Client: The target is glycine N-acyltransferase-like protein, with this sequence: MLVLNCSTKLLILEKMLKSCFPESLKVYGAVMNINRGNPFQKEVVLDSWPDFKAVITRRQREAETDNLDHYTNAYAVFYKDVRAYRQLLEECDVFNWNQVFQIQGLQSELYDVSKAVANSKQLNVKLTSFKAVHLSPVSTLPDTSFASIGLLKSLHAEFLPCRFHRLILTPATFFGLPHL

The starting antibody Fv, numbered sequentially along each chain, is: VH: EVKLHQSGAELVNPGASVKISCKAPGYKNGNYILEWVKQRPGHGLEWIGEIYPVISDTNYNEKFKDKATFTADTSSNTAYMQLSSLTSDDSAVYYCAKSSYSYWGQGTTVTVSS VL: DIELTQSPSSMYASLGERVTITCKASQDVGSILNWFQQKPGKSPKTLIYHADNLLDGVPSRFSGSGSGQDYSLIISSLEFEDMGIYYCLQFEYFPRTFGGGTKLELK

Predicted starting complex, target first:
């Protein structure tokens, strides 16, 4: 697990993600915000650099102050190899599993793999999938703003050849959820 | 426990403006979503809109886009809603809410008098 | 806009009775639906989060169920302090919308 925080490397990552559109769009938008003032207090996590096979954006630990806010407790996921994504979840402390949160991405395997790992950690997973619509410009789309891609304020839209997947994860027991 | 504290009741004249505050202690830098809700007897509850203070991003219910304006002071974790051109229809209790509507403010009663 | 239709709009119930209040959405809201209680002159108090998750500090006699378009709030054994108005709220889609409320009164 690597945390990528160098502005120069983040610019390189932006270009690499651009070559993986549409599947990388959600992570691309998050990385752009991280590298431009980081207003949502996020960070980039990779399996390796520069030859990454999975990339996740997550809230910085100090920003996780509300275990019930699935809007702002959000992870964006892109992978070139789904096994690298699974390995990050199982063998690294990438997600905070002790909160209500969402996982967002555009790849078809995201639900099955995320559910398998989440169930082993005693979380329930609820999937919603949408027809993916890119509302340009991408730089104006905040990663953590709102649950539906269709709620954007953008001036124009284009269809994407993939579906947006949003997983909402809730710990199976409410005993032991942290209180603020 | 998260506590949302709203400003006190307002008695205002028709045509005036009012500014309601909502403070969310313990949440610094404005990285939370704050919701605004209107309640009148006989009209139920109506969502006015929301603000994401860290980027000053707002989302208004179309019914209120010409009535309400959201702002925030992220250094004090205080959000504001200004209601303009007040009429008797604006007499209501106004609530703020946070954490996916898990926590509610105590309400601010606005009374528009003649 | 998503319409939330609560049933009944009002009801009378006896202490110890099982009470069921329903909320029907005009389309699938994906269990992104809360239930809250409001007593006269008081602010809302959220009971159920995301259709079926009991918020901490809420008595265990409250429960929620449902998915898609159909949701229920259940009080297993009514207590005197449970009188008030109950609302559902969906926040999957903009604009966020509320049910019309269910007034629960002692018989």
């Amino acid at each position: 697990m690597l945390v990528l925080n160098c502005s120069t490397k983040l610019l390189i990552l932006e270009k690499m993600l651009k070559s993986c559109f549409p599947e990388s769009l959600k992570v691309y938008g998050a990385v752009m915000n991280i590298n431009r003032g980081n207003p949502f207090q996020k960070e980039v996590v990779l399996d390796s650099w520069p030859d990454f096979k999975a990339v996740i954006t997550r809230r910085q630990r100090e920003a996780e102050t509300d275990n019930l806010d699935h809007y702002t407790n959000a992870y964006a996921v892109f992978y070139k190899d789904v096994r690298a994504y699974r390995q990050l979840l199982e063998e690294c402390d990438v997600f905070n599993w002790n909160q209500v949160f969402q996982i967002q991405g555009l790849q078809s395997e995201l639900y099955d793999v995320s559910k398998a790992v989440a169930n082993s950690k005693q979380l329930n997973v609820k999937l919603t999938s949408f027809k993916a619509v890119h509302l340009s410009p991408v730089s104006t789309l905040p990663d953590t703003s709102f649950a539906s891609i269709g709620l954007l304020k953008s001036l124009h839209a284009e269809f994407l050849p993939c579906r947006f997947h949003r997983l909402i994860l809730t710990p199976a027991t409410f005993f032991g959820l942290p209180h603020l | 426990e998260v506590k949302l504290h709203q400003s006190g009741a307002e008695l205002v004249n028709p045509g005036a403006s009012v500014k309601i505050s909502c403070k969310a202690p313990g949440y610094k830098n404005g990285n939370y979503i704050l919701e605004w809700v209107k309640q009148r007897p006989g009209h139920g509850l109506e969502w006015i809109g929301e603000i994401y203070p860290v980027i000053s991003d707002t989302n208004y219910n179309e019914k209120f886009k010409d009535k309400a304006t959201f702002t925030a002071d992220t250094s004090s974790n205080t959000a504001y809603m200004q209601l303009s051109s007040l009429t008797s229809d604006d007499s209501a209790v106004y609530y703020c809410a946070k954490s996916s509507y898990s926590y509610w403010g105590q309400g601010t009663t606005v009374t528009v008098s003649s | 806009d998503i319409e939330l239709t609560q049933s009944p709009s009002s009801m009378y119930a006896s202490l110890g009775e099982r009470v069921t209040i329903t909320c029907k959405a005009s389309q699938d809201v994906g269990s992104i639906l809360n239930w809250f209680q409001q007593k006269p002159g008081k602010s809302p108090k959220t009971l159920i989060y995301h259709a079926d998750n009991l918020l901490d500090g809420v008595p265990s006699r409250f429960s929620g169920s449902g998915s898609g378009q159909d949701y229920s709030l259940i009080i297993s054994s009514l207590e005197f302090e449970d009188m008030g108005i109950y609302y559902c709220l969906q926040f999957e889609y903009f604009p966020r919308t509320f049910g019309g409320g269910t007034k629960l009164e002692l018989k």

Consultant: All the structures and binding effects discussed here are computed, and none is measured.

Client: What does heavy-chain I55L do?

Consultant: It is expected to reduce affinity. In the parent, this CDR-H2 isoleucine rests against the target's F40 and P142. Leucine is just as hydrophobic but branches farther from the backbone, so shape may matter here. The variant has no reliable modelled pose, which leaves that a guess. The parent keeps I55.

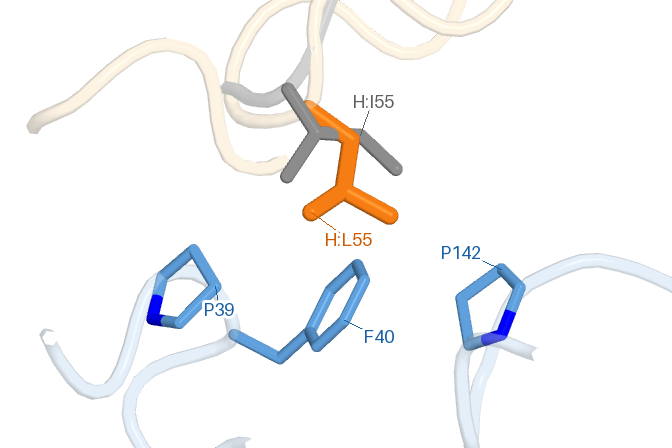
Heavy-chain I55L is overlaid on the parent's pose near P39, F40 and P142, with the old side chain gray, the new one orange and target residues blue. Only one of the repeated predictions is pictured each time, with dashes for its possible hydrogen bonds; the description keeps to bonds found in a majority of the models.

Client: How about light-chain S31D, in CDR-L1?

Consultant: Computed binding stays about level, so the edit is not kept. The serine lies against the target's K126. An aspartate could in principle pair with that lysine, but the variant's pose is too uncertain to show a salt bridge.

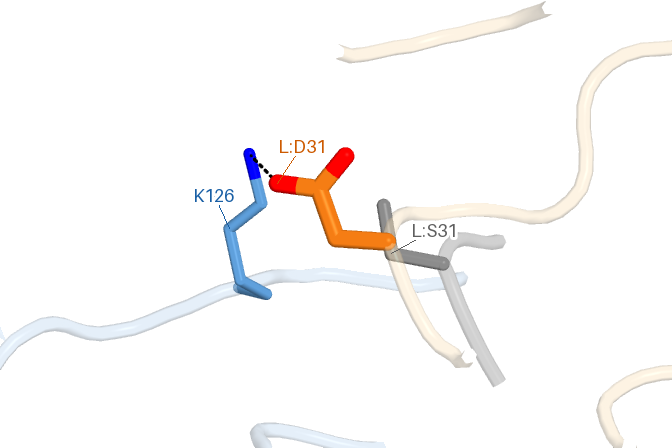
Light-chain S31D is shown beside the target's K126.

Client: And light-chain F91E?

Consultant: That is predicted to diminish binding. F91, in CDR-L3, packs against the target's H70 and Y71, and its backbone hydrogen-bonds to Y71. The variant cannot be placed with confidence, but putting a charge where a nonpolar ring meets other rings plausibly costs packing. F91 stays.

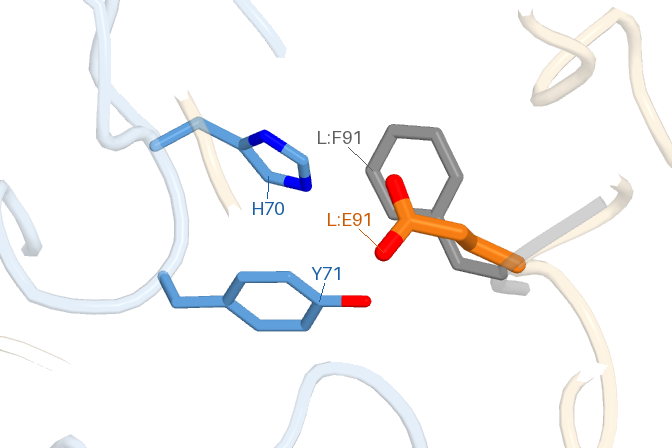
Light-chain F91E is laid onto the parent's pose at the target's H70 and Y71.

Client: What happens with light-chain I32Q?

Consultant: Computed binding goes down, and I32 remains. This CDR-L1 isoleucine makes a hydrophobic contact with I168 on a target strand. A polar amide is probably a poorer partner for that side chain, though there is no dependable pose to confirm it.

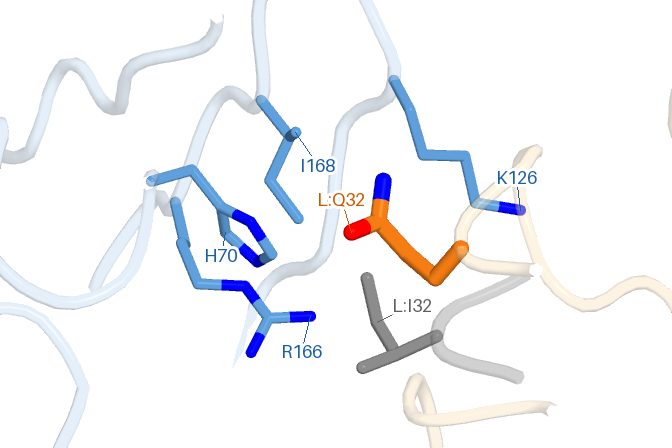
Light-chain I32Q appears among the target's H70, K126, R166 and I168.

Client: What about light-chain D56I, in CDR-L2?

Consultant: It is expected to enhance affinity. The aspartate has no consistent contact with the target, whereas isoleucine settles against the target's F174, F175 and L177. Covering that hydrophobic patch likely explains the gain, even though heavy-chain I55 loses touch with the target's P142. This variant becomes the parent.

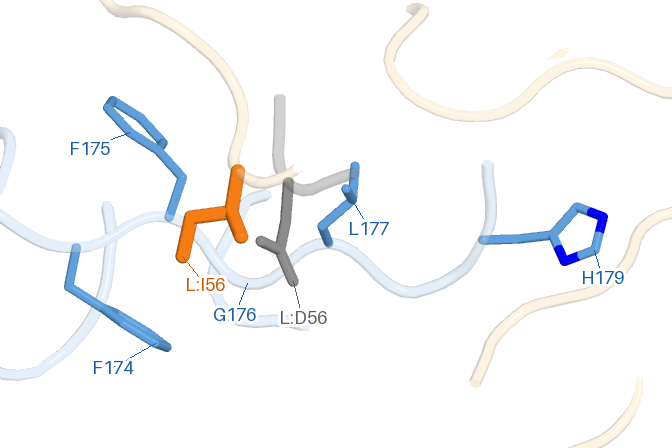
Light-chain D56I is shown with the target's F174, F175, G176, L177 and H179.

Client: On that parent, what does heavy-chain K98R do?

Consultant: Predicted affinity is essentially unchanged. Lysine and arginine each form a salt bridge from CDR-H3 to the target's D66, so either positive side chain seems to serve. The parent retains K98.

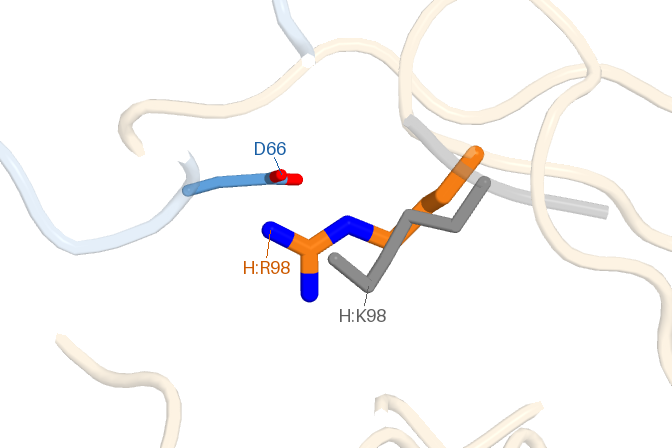
Heavy-chain K98R is shown next to the target's D66.

Client: And light-chain S31T?

Consultant: This edit is predicted to diminish binding, so serine stays. Threonine adds a methyl group where serine meets the target's K126. Since the larger aspartate is tolerated, size alone is an unlikely cause. Branching close to the backbone might be awkward, but without a trustworthy pose the contacts offer no explanation.

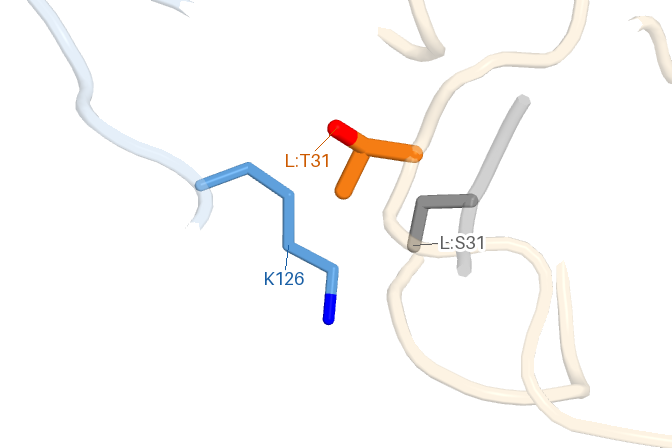
Light-chain S31T is drawn with the target's K126.

Client: How does heavy-chain V54S fare?

Consultant: Computed binding goes up sharply. The CDR-H2 valine packs against the target's P39 and F40, while serine hydrogen-bonds to the target's Q41, and the antibody shifts its pose. Heavy-chain N31 now touches the target's A63 and bonds through its backbone to T65, and heavy-chain Y52 gains a hydrogen bond to the target's R59.

Client: Does the shift cost anything?

Consultant: Heavy-chain Y27 stops packing on the target's D66, heavy-chain Y52 leaves the target's F40, and heavy-chain S100 loses a hydrogen bond to the target's H70. I infer that the small polar residue permits a better overall seating, which may matter more than its own bond. This variant is the new parent.

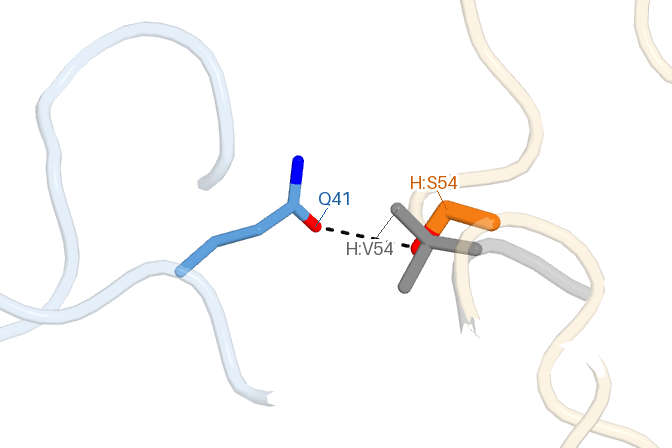
Heavy-chain V54S is shown near the target's Q41, with the previous binder laid onto the new pose.

Client: What comes of light-chain G30Y?

Consultant: Expected affinity hardly moves. The CDR-L1 glycine only grazes the target's T128, while tyrosine lies against both T128 and F130. However, a backbone hydrogen bond between light-chain S60 and the target's H179 disappears, perhaps offsetting the added packing. G30 is retained.

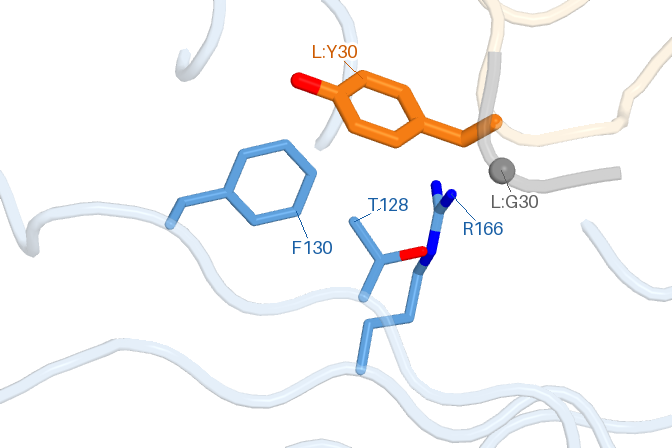
Light-chain G30Y is shown with the target's T128, F130 and R166.

Client: And light-chain E92H, in CDR-L3?

Consultant: It is expected to reduce affinity. Glutamate forms a salt bridge with the target's R166. Histidine hydrogen-bonds to that arginine and touches the target's F130, but lacks the negative charge, which is the likely cost. Heavy-chain S99 also loses its backbone bond to the target's D66, and light-chain Y49 and S60 lose packing on the target's L68 and the bond to H179, respectively. E92 stays.

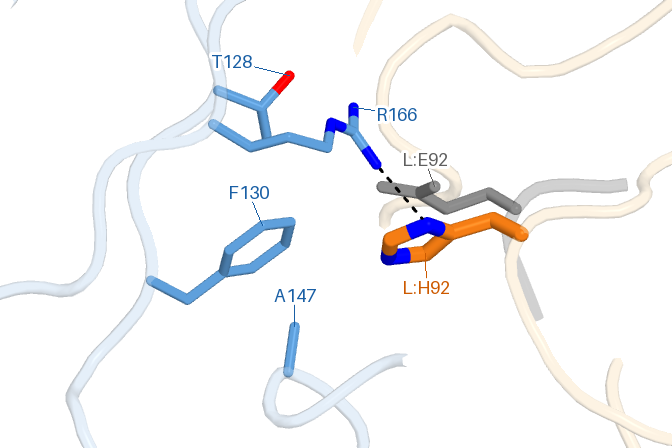
Light-chain E92H appears with the target's T128, F130, A147 and R166.

Client: What does heavy-chain I33Y do?

Consultant: It is predicted to boost binding. In CDR-H1, isoleucine packs against the target's Y71 and T72. Tyrosine keeps those contacts and reaches the target's F146, which heavy-chain I55 now touches too. Fuller packing around these aromatic rings probably accounts for the gain. Heavy-chain S54 loses its bond to the target's Q41, suggesting that bond is dispensable. This variant takes over as the parent.

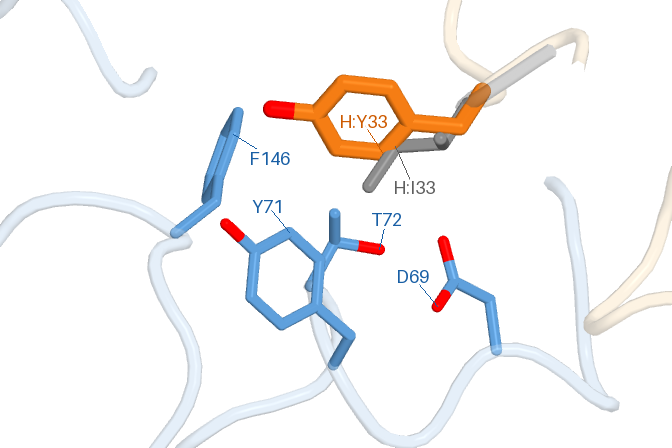
Heavy-chain I33Y is shown among the target's D69, Y71, T72 and F146.

Client: How about light-chain I32F?

Consultant: Computed binding goes down steeply. Phenylalanine touches the target's H70 and I168, as isoleucine does in this parent, but the pose shifts. Heavy-chain N31 loses its hydrogen bonds to the target's Q41 and E62 backbone, along with its packing on A63. It now rests against Q41, while heavy-chain Y52 picks up the target's F40 and Q41. The ring may be too bulky to fit without moving the antibody. Together with the glutamine variant, this suggests a need for a compact hydrophobic side chain, and I32 is kept.

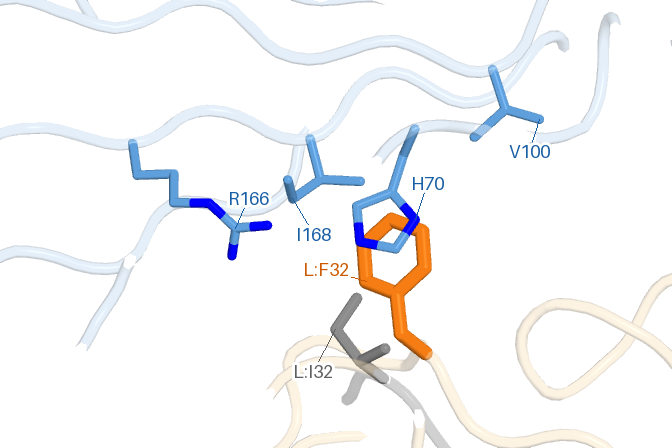
Light-chain I32F is shown with the target's H70, V100, R166 and I168.

Client: What about heavy-chain Y33R?

Consultant: Predicted binding is much the same. Arginine gives up tyrosine's contact with the target's F146, but still packs on Y71, hydrogen-bonds to T72 and forms a salt bridge with D69. Heavy-chain S54 regains its bond to the target's Q41, while heavy-chain N31 and Y52 lose their contacts with the target's E62 backbone and F146, respectively. Polar gains seem to balance the losses, so long reach may count for more than aromaticity here. Y33 remains.

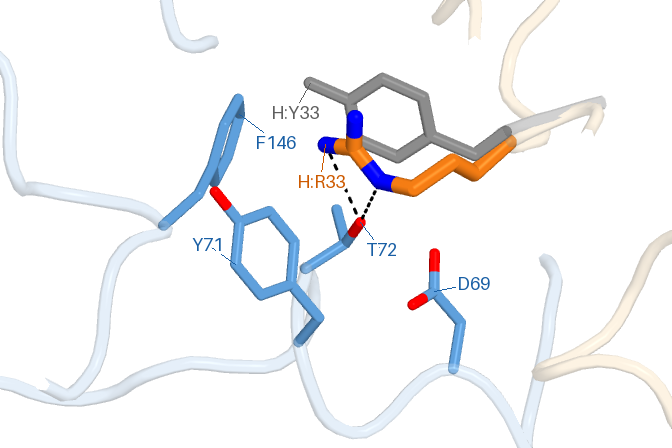
Heavy-chain Y33R is drawn with the target's D69, Y71, T72 and F146.

Client: And heavy-chain N31Y, in CDR-H1?

Consultant: No real change in affinity is expected. Asparagine hydrogen-bonds to the target's Q41 and E62 backbone and packs on A63 and T65. Tyrosine instead lies against Q41, E62 and A63, keeping the backbone bond to T65. Heavy-chain Y52 and D57 gain contact with the target's F40, and Y52 bonds to Q41, but heavy-chain Y52 and I55 leave the target's T72 and F146, respectively. It looks like an even trade, and N31 stays.

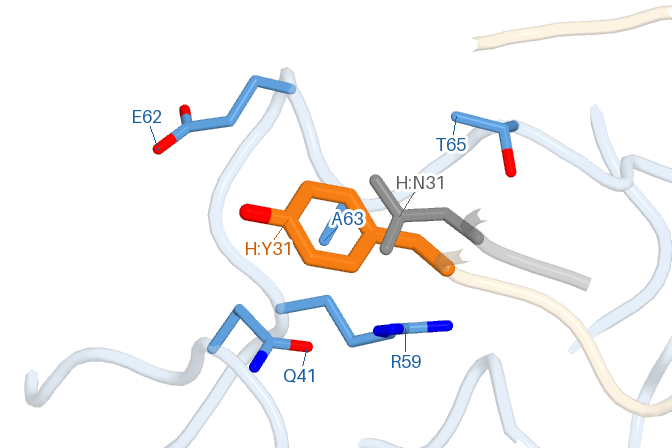
Heavy-chain N31Y is shown with the target's Q41, R59, E62, A63 and T65.

Client: What does light-chain E92W do?

Consultant: It is predicted to diminish binding and is not kept. Tryptophan packs against the target's T128 and R166, but the salt bridge to R166 is gone, and heavy-chain I55 slips off the target's F146. As with histidine, added ring contact apparently cannot replace the charge pairing.

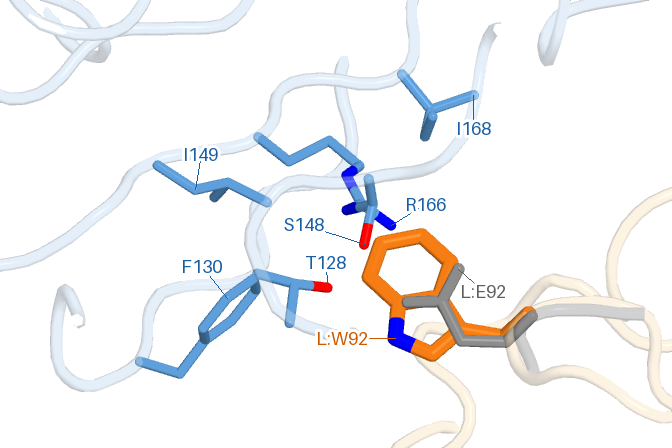
Light-chain E92W appears with the target's T128, F130, S148, I149, R166 and I168.

Client: Which design comes out best overall?

Consultant: The one carrying light-chain D56I with heavy-chain V54S and I33Y. Its interface is modelled confidently, and it is predicted to bind far better than the starting antibody. Its sequence is: VH: EVKLHQSGAELVNPGASVKISCKAPGYKNGNYYLEWVKQRPGHGLEWIGEIYPSISDTNYNEKFKDKATFTADTSSNTAYMQLSSLTSDDSAVYYCAKSSYSYWGQGTTVTVSS VL: DIELTQSPSSMYASLGERVTITCKASQDVGSILNWFQQKPGKSPKTLIYHADNLLIGVPSRFSGSGSGQDYSLIISSLEFEDMGIYYCLQFEYFPRTFGGGTKLELK

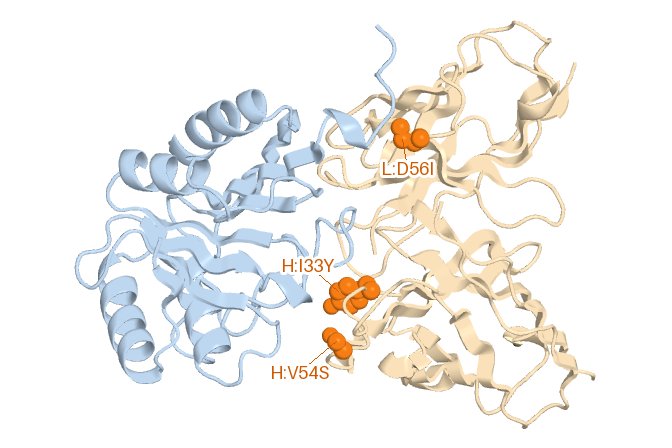
The final complex is shown with the target pale blue, the binder pale orange and the side chains that differ from the start as orange spheres.

Client: So what does this target want from a binder?

Consultant: On the heavy chain, the predictions favor a small polar serine at 54, isoleucine at 55 beside the target's F40, and a long side chain at 33, either tyrosine reaching the target's F146 or arginine reaching its D69. Heavy-chain 98 works with lysine or arginine opposite the target's D66, and heavy-chain 31 accepts asparagine or tyrosine.

On the light chain, they favor a hydrophobic residue at 56 against the target's F174 and F175, a compact hydrophobic one at 32 against its H70 and I168, phenylalanine at 91 against its H70, and glutamate at 92 paired with its R166.

They argue against leucine at heavy-chain 55, threonine at light-chain 31, a negative charge at light-chain 91, and neutral rings at light-chain 92. Light-chain 32 should avoid glutamine and especially phenylalanine, which brings the steepest predicted loss in binding.